Client: The target is a cupin domain-containing protein from Algoriphagus: MHLNSNFTENKPLQTKKLFSPTEGSVITIKLEANAEMKEHTTKTPALLLGIVGEVVFENEKGIKEIICQGDYIEIEPDVKHWLLAKTDSNLILIK

The starting antibody Fv is: VH: EVQLVQSGAEVKKPGSSVKVSCKASGGDFSDYYINWVRQAPGQGLEWMGGIRVKYGTPNYAQKFQGRVTITADESTSTAYMELSSLRSEDTAVYFCAREDGPLILDFDIWGQGTMVTVSS VL: QSVLTQPPSASGTPGLRVTISCSGSSSNIGRYTVNWYQHLPGTAPKLLIHSNNKRPSGVPDRFSGSKSGTSASLAISGLQSEDEADYYCAALINSKADLVFGGGTKLTVL

Predicted starting complex, target first:
Amino acid sequence: MHLNSNFTENKPLQTKKLFSPTEGSVITIKLEANAEMKEHTTKTPALLLGIVGEVVFENEKGIKEIICQGDYIEIEPDVKHWLLAKTDSNLILIK
Amino acid sequence: EVQLVQSGAEVKKPGSSVKVSCKASGGDFSDYYINWVRQAPGQGLEWMGGIRVKYGTPNYAQKFQGRVTITADESTSTAYMELSSLRSEDTAVYFCAREDGPLILDFDIWGQGTMVTVSS
Amino acid sequence: QSVLTQPPSASGTPGLRVTISCSGSSSNIGRYTVNWYQHLPGTAPKLLIHSNNKRPSGVPDRFSGSKSGTSASLAISGLQSEDEADYYCAALINSKADLVFGGGTKLTVL
Repeated sequence: MHLNSNFTENKPLQTKKLFSPTEGSVITIKLEANAEMKEHTTKTPALLLGIVGEVVFENEKGIKEIICQGDYIEIEPDVKHWLLAKTDSNLILIK
Repeated sequence: EVQLVQSGAEVKKPGSSVKVSCKASGGDFSDYYINWVRQAPGQGLEWMGGIRVKYGTPNYAQKFQGRVTITADESTSTAYMELSSLRSEDTAVYFCAREDGPLILDFDIWGQGTMVTVSS
Repeated sequence: QSVLTQPPSASGTPGLRVTISCSGSSSNIGRYTVNWYQHLPGTAPKLLIHSNNKRPSGVPDRFSGSKSGTSASLAISGLQSEDEADYYCAALINSKADLVFGGGTKLTVL
């Protein structure tokens, strides 16, 4: 989902709460082209936000999403997921 | 070395279904993503969908959603594409292709193609 | 009609350079990387360029790719008679990993 998809009005300022973290951590992730974050689970919900590059998010429930600049996905707790970077990429993880 | 070998040519009637096989040799089939691409006579290439073999999770092109079923059988190292409710415009050569791991939807190994003819 | 627009034909002279364009939009080529495929009739397609400008092993360095904004280009230098083929660009069109090929360009070597 893209950040802009949260806003449908024609106003110069719009806000929407995107995510309520339970741990209060913000983590930067760097992946070089062809790099993988191997199969992993989290114990709490997390939000993954794309800053630069093209990264594939997949999980064991059949979700496949391409994360580029301004794209985000919520990571379901206790579900195996992994990342594959097609290009040099930067992401933010909020949990 | 990895090879993909497809099933032979088929002739089908409108309204029926076709199931094309794609047998892999070499490498570890469970690590493969197998995709299907077709080319109708005088037309360009058209992606239909693919499957991650390890999890059996297919992804379909929107145009074919509801008509195509892509599956994989690890015990025989074979992927399948089934297209239902066939029409004459489904006459095409159908290719399977391997997606090279981190090179998402980059098809590095191709099968030889399977001609499917739909006619009365 | 594909959302990725290629000229239907191109021609080039042996030994010289030819380029083939692929035009898209901010929702496809503007966001996602572009691949190029060579297709000789009667054979399977062959990957020439991935990730905009990278060559797979075994592809000669006379093939090169580039991307600028919402457009991509395949260049073939030192053109040879065996380069006569159909050429397709390909890119994702959304975050659901829907892939689209361009309409294709028939290259003639004169």

Consultant: All structures and binding effects here are computed, and none is measured.

Client: The first trial is H:Y55K + L:S51I, numbering each chain sequentially and leaving target residues unprefixed. What happens?

Consultant: H:Tyr55 hydrogen-bonds to Glu39 and rests against it, Glu60 and Trp82, while L:Ser51 grazes Lys86. The pair is expected to hurt. L:Ile51 meets Lys86 and H:Lys55 forms a salt bridge with Glu39, but neighbouring H:Lys54 loses its own. The lysine probably just relocates a bridge while sacrificing the ring's packing.

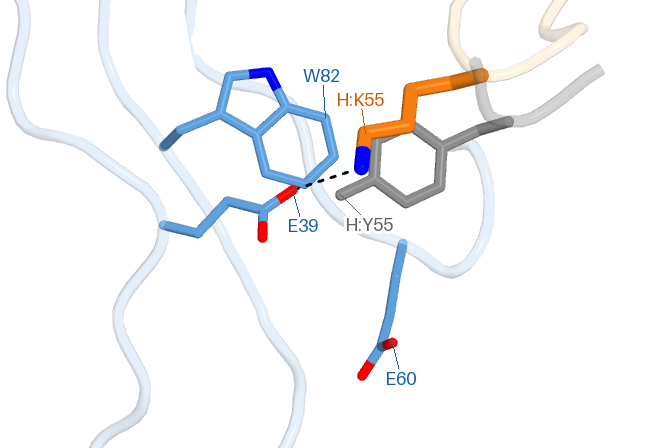
H:Y55K beside Glu39, Glu60 and Trp82, with the old side chain gray, the new one orange and target residues blue. Each close-up shows one of several predicted models, with close polar atoms joined by dashes; the discussion ignores those that don't recur across predictions.

Client: What about H:R52P + H:I104E + L:Y32S?

Consultant: H:Arg52 touches Trp82, H:Ile104 lies against Val56 and Lys86, and L:Tyr32 covers Glu54, Ile66 and Cys68. By the model, binding becomes far less likely. No reliable pose emerges, so lost packing is only a plausible cause.

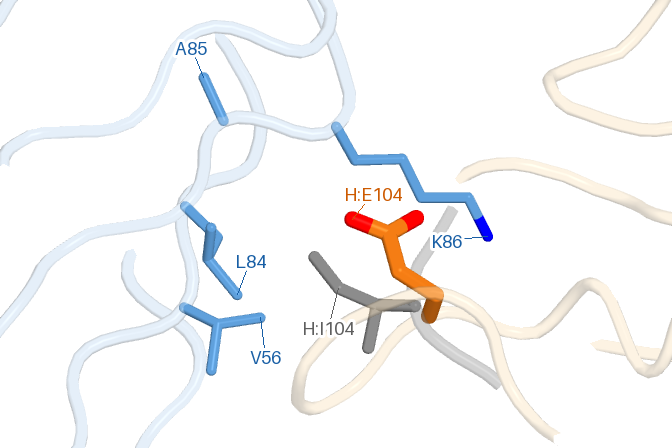
H:I104E overlaid on the baseline pose, near Val56, Leu84 and Lys86.

Client: And H:Y55T + H:L103Y + H:I104E?

Consultant: H:Tyr55 and H:Ile104 have the contacts just described, and H:Leu103 brushes Asn34. These swaps are expected to hurt badly, and the antibody cannot be placed with confidence. Glutamate may suit the greasy surface around Val56 poorly, though neither trial isolates it.

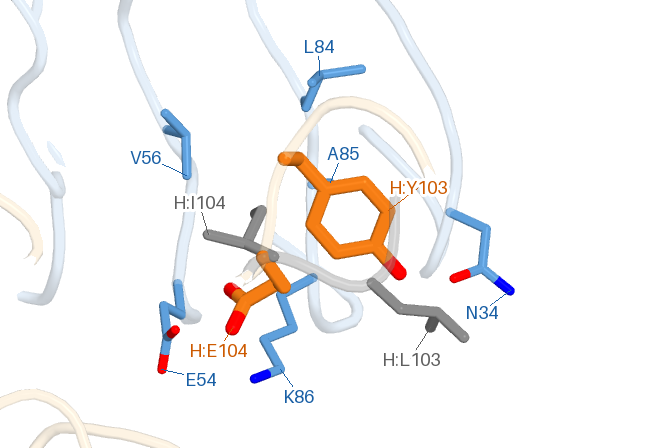
H:L103Y + H:I104E overlaid on the baseline pose, near Asn34, Val56 and Lys86.

Client: How does H:D106R + L:S95N fare?

Consultant: H:Asp106 forms a salt bridge with Lys86. L:Ser95 hydrogen-bonds to Glu65 and, backbone to backbone, to Ile66. The model makes this variant much less likely to bind. Its pose is uncertain, but arginine could turn attraction to Lys86 into repulsion.

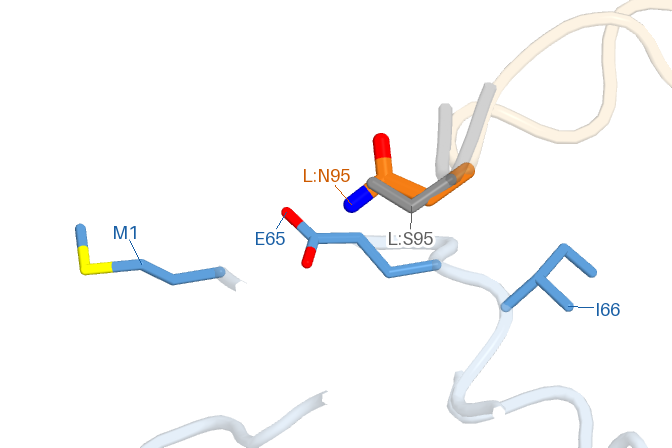
L:S95N with Met1, Glu65 and Ile66.

Client: What of H:Y33E + L:T33E + L:S51Q?

Consultant: H:Tyr33 hydrogen-bonds to Glu58, L:Thr33 bonds to Lys86 and through its backbone to Glu54, and L:Ser51 skims Lys86. The set is expected to hurt greatly. There is no dependable pose, though acids placed beside Glu58 and Glu54 would plausibly be repelled.

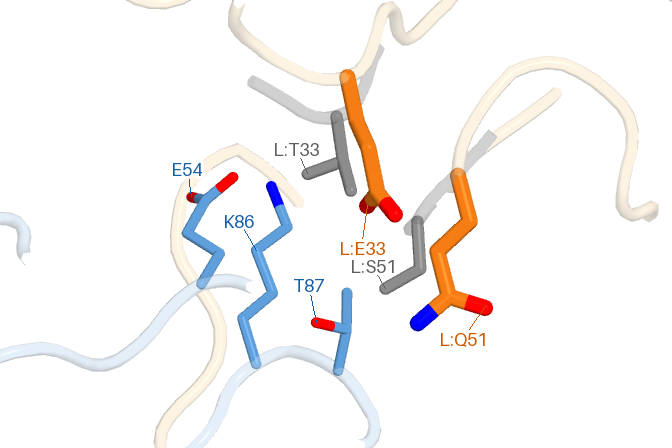
L:T33E + L:S51Q with Glu54, Lys86 and Thr87.

Client: What does H:G101R + H:P102S do?

Consultant: In CDR-H3, H:Gly101 hardly reaches Leu84, and H:Pro102 sits against Asn34. The pair is expected to help and becomes the baseline. H:Arg101 bridges to Glu36 and H:Ile104 gains Ala85, while H:Ser102 only grazes Asn34 and L:Thr33 loses its bond to Lys86. The new charge pair probably outweighs those losses, although the serine may contribute.

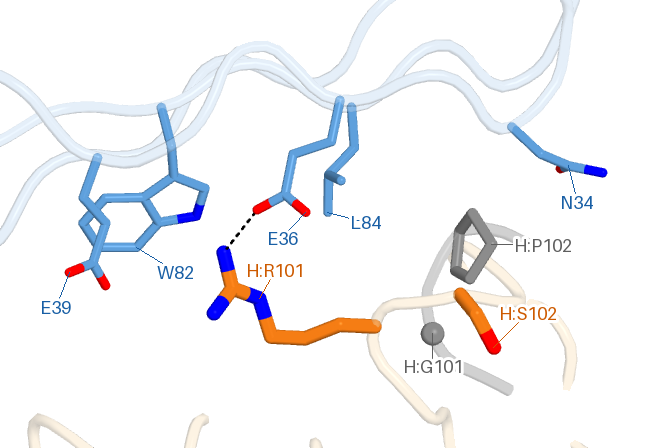
H:G101R + H:P102S among Asn34, Glu36, Glu39 and Leu84.

Client: From there, H:Y33W + H:R101H + L:S51T?

Consultant: In this baseline, H:Tyr33 only brushes Lys64, H:Arg101 pairs with Glu36, and L:Ser51 grazes Lys86. Binding is about equally likely, by the model, so the baseline stays. Histidine gives up the bridge, but H:Trp33 bonds to Glu58 and leans on Lys64, and L:Thr51 meets Lys86. Gains and losses may cancel.

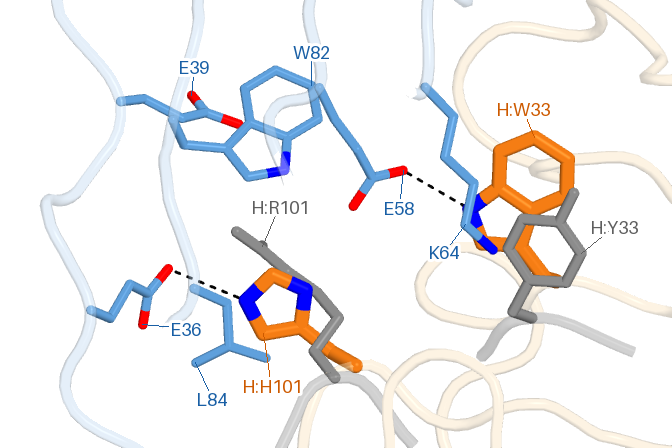
H:Y33W + H:R101H with Glu36, Glu58, Lys64 and Leu84.

Client: And L:N94R + L:A97M, in CDR-L3?

Consultant: L:Asn94 scarcely meets Ile66, while L:Ala97 nestles against Lys64 and Ile66. Together the swaps are expected to hurt. L:Arg94 finds no lasting partner, and L:Met97 adds Val56 and Glu65. The contacts do not readily explain the decline.

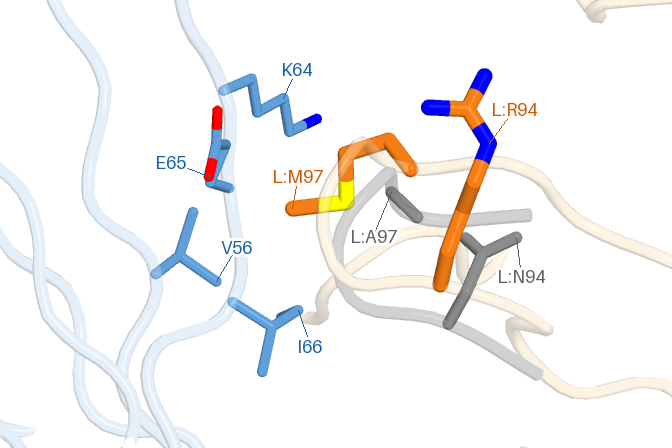
L:N94R + L:A97M with Val56, Lys64, Glu65 and Ile66.

Client: How about H:L103N + L:K96R?

Consultant: H:Leu103 has no stable contact here, and L:Lys96 forms a salt bridge with Glu65. This variant is more likely to bind, by the model, and both swaps join the baseline. H:Asn103 merely brushes Asn34, and L:Arg96 skims Lys64 and Glu65. Elsewhere, H:Arg101 gains a bridge to Glu39 as H:Tyr55 loses its bond there, and L:Ser51 bonds to Lys86. The benefit may therefore be indirect.

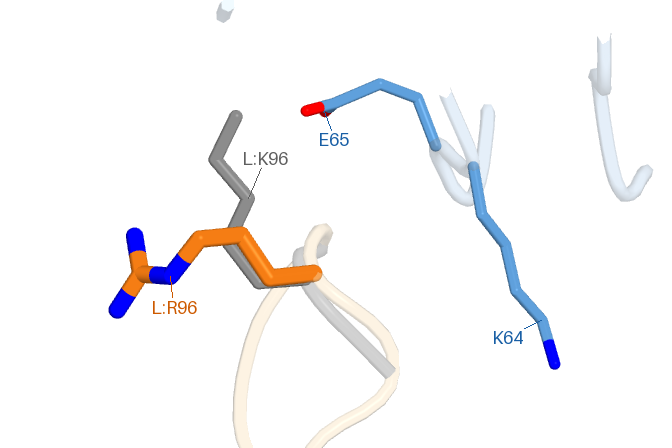
L:K96R beside Lys64 and Glu65.

Client: What happens with H:Y33R + H:D106E?

Consultant: H:Tyr33 now bonds to and rests on Glu58, and H:Asp106 pairs with Lys86. This is expected to hurt severely. H:Arg33 bridges to Glu58 and H:Glu106 keeps Lys86, but the arginine sits near positive Lys64, and H:Arg101 loses its bridges. Satisfying nearby charges seems to disturb the wider network.

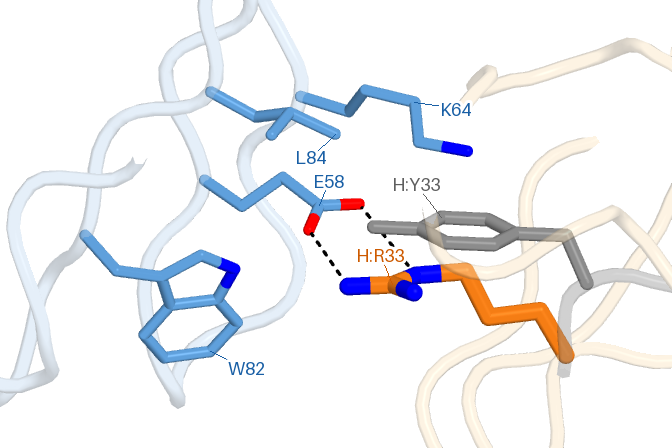
H:Y33R with Glu58, Lys64, Trp82 and Leu84.

Client: And H:Y33R + H:Y55V?

Consultant: H:Tyr33 again starts on Glu58, with H:Tyr55 against Glu60 and Trp82. By the model, binding is less likely. Valine retains those neighbours, but H:Arg33 again pairs with Glu58 close to Lys64, and H:Arg101 loses Glu39. That recurring like charge is a reasonable suspect.

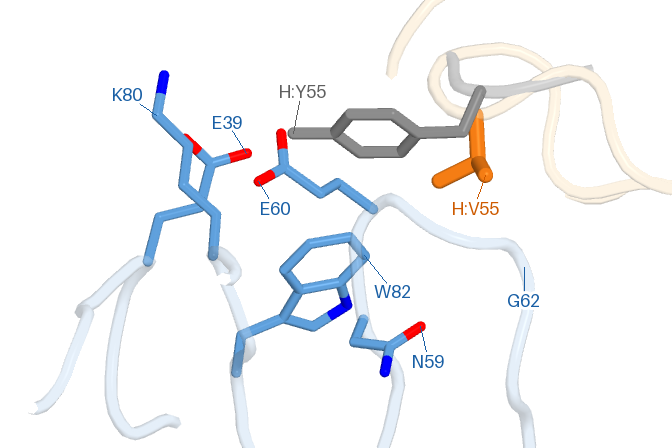
H:Y55V with Glu39, Glu60 and Trp82.

Client: What about H:I104Y + L:Y32W?

Consultant: H:Ile104 fits against Val56, Leu84 and Lys86, and L:Tyr32 against Glu54, Ile66 and Cys68. The model finds the variant far less likely to bind and gives no trustworthy pose. One or both larger rings may not fit.

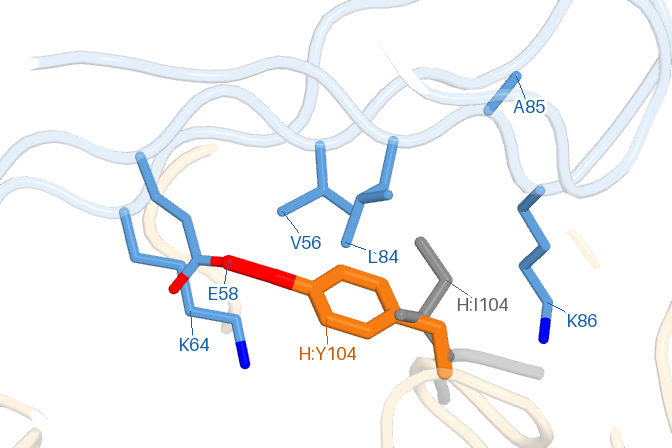
H:I104Y among Val56, Leu84 and Lys86.

Client: How does H:Y33V + H:R101Q compare?

Consultant: H:Tyr33 holds Glu58, and H:Arg101 bridges to Glu36 and Glu39. Replacing them is expected to hurt. Neither new residue keeps a steady contact, and the light chain's hold on Glu54 loosens. New bonds elsewhere apparently cannot compensate.

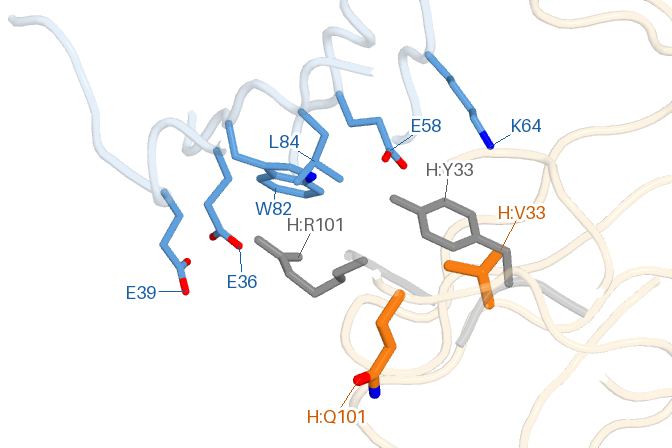
H:Y33V + H:R101Q with Glu36, Glu39 and Glu58.

Client: And H:P58A + H:I104P + L:H50E?

Consultant: H:Pro58 has no regular target partner, and framework residue L:His50 grazes Lys86. H:Ile104 touches Val56, Leu84 and Lys86, with a backbone bond to that lysine. The trio is expected to help and enters the baseline. L:Glu50 bridges to Lys86, H:Pro104 keeps Leu84 and the backbone bond, and H:Ala58 stays unengaged. Another acid at Lys86 and a stiffer loop could both matter, but their effects cannot be separated.

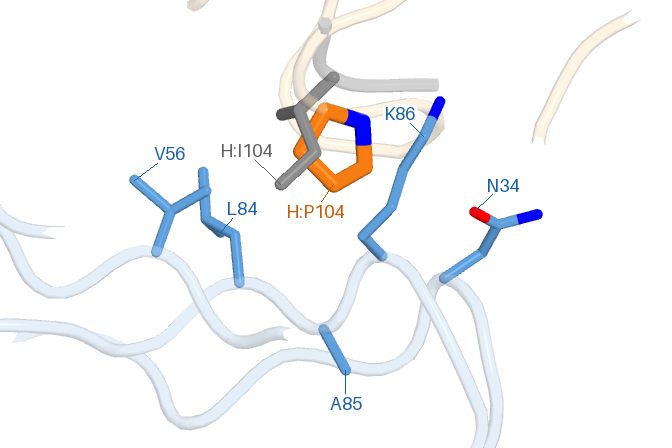
H:I104P with Val56, Leu84 and Lys86.

Client: What does H:Y55N + L:S95D do?

Consultant: H:Tyr55 bonds to Glu39 and lies against Glu60 and Trp82, while L:Ser95 bonds to Glu65 and Ile66. Binding becomes much less likely, by the model. H:Asn55 hardly reaches Trp82, and H:Lys54 and H:Arg101 both lose Glu39. L:Asp95 keeps the Ile66 bond and adds one to Met1's backbone, but sits near Glu65. Lost packing and repulsion probably combine.

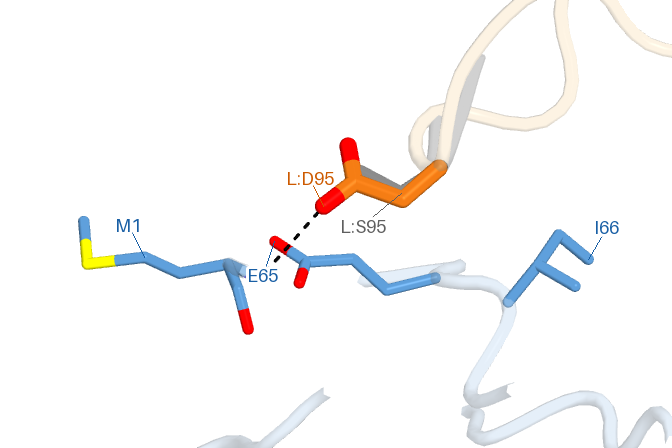
L:S95D beside Met1, Glu65 and Ile66.

Client: Which design comes out best overall?

Consultant: It carries H:P58A + H:G101R + H:P102S + H:L103N + H:I104P + L:H50E + L:K96R, and by the model is far more likely to bind than the start, with a confidently predicted interface: VH: EVQLVQSGAEVKKPGSSVKVSCKASGGDFSDYYINWVRQAPGQGLEWMGGIRVKYGTANYAQKFQGRVTITADESTSTAYMELSSLRSEDTAVYFCAREDRSNPLDFDIWGQGTMVTVSS VL: QSVLTQPPSASGTPGLRVTISCSGSSSNIGRYTVNWYQHLPGTAPKLLIESNNKRPSGVPDRFSGSKSGTSASLAISGLQSEDEADYYCAALINSRADLVFGGGTKLTVL

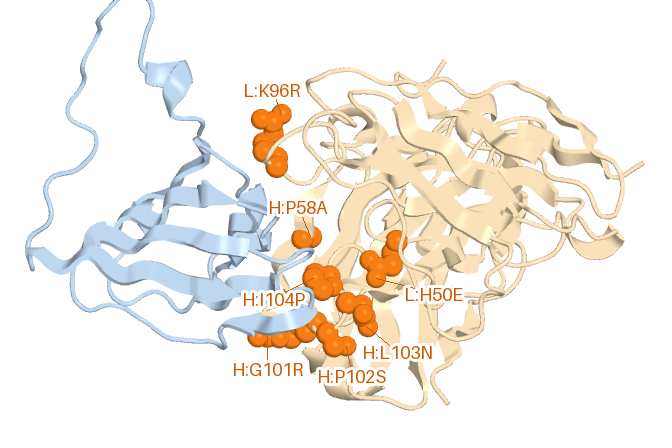
The final complex, with the target pale blue, the binder pale orange and side chains that differ from the start as orange spheres.

Client: So what does this target want from a binder?

Consultant: The predictions favor charges matched patch by patch. Positive side chains meet the target's acids: H:Arg101 at Glu36 and Glu39, H:Lys54 at Glu39, H:Arg52 at Glu58, and L:Arg31 at Asp71. Acids meet its lysines: H:Asp106 and L:Glu50 at Lys86, and H:Glu99 at Lys64.

They also favor keeping the rings of H:Tyr55 against Trp82 and L:Tyr32 against Ile66, with an uncharged aromatic such as H:Tyr33 near Glu58 and Lys64. Nonpolar H:Pro104 and H:Leu105 cover Leu84 and Val56, while small L:Ser95 and L:Ala97 suit the strand from Lys64 to Ile66.

Because swaps always come in groups, the cautions are inferences. The predictions lean against acids beside Glu54, Glu58 or Glu65, arginine in place of H:Tyr33 or H:Asp106, glutamate or a bulky ring at H:104, and giving up the ring at H:55.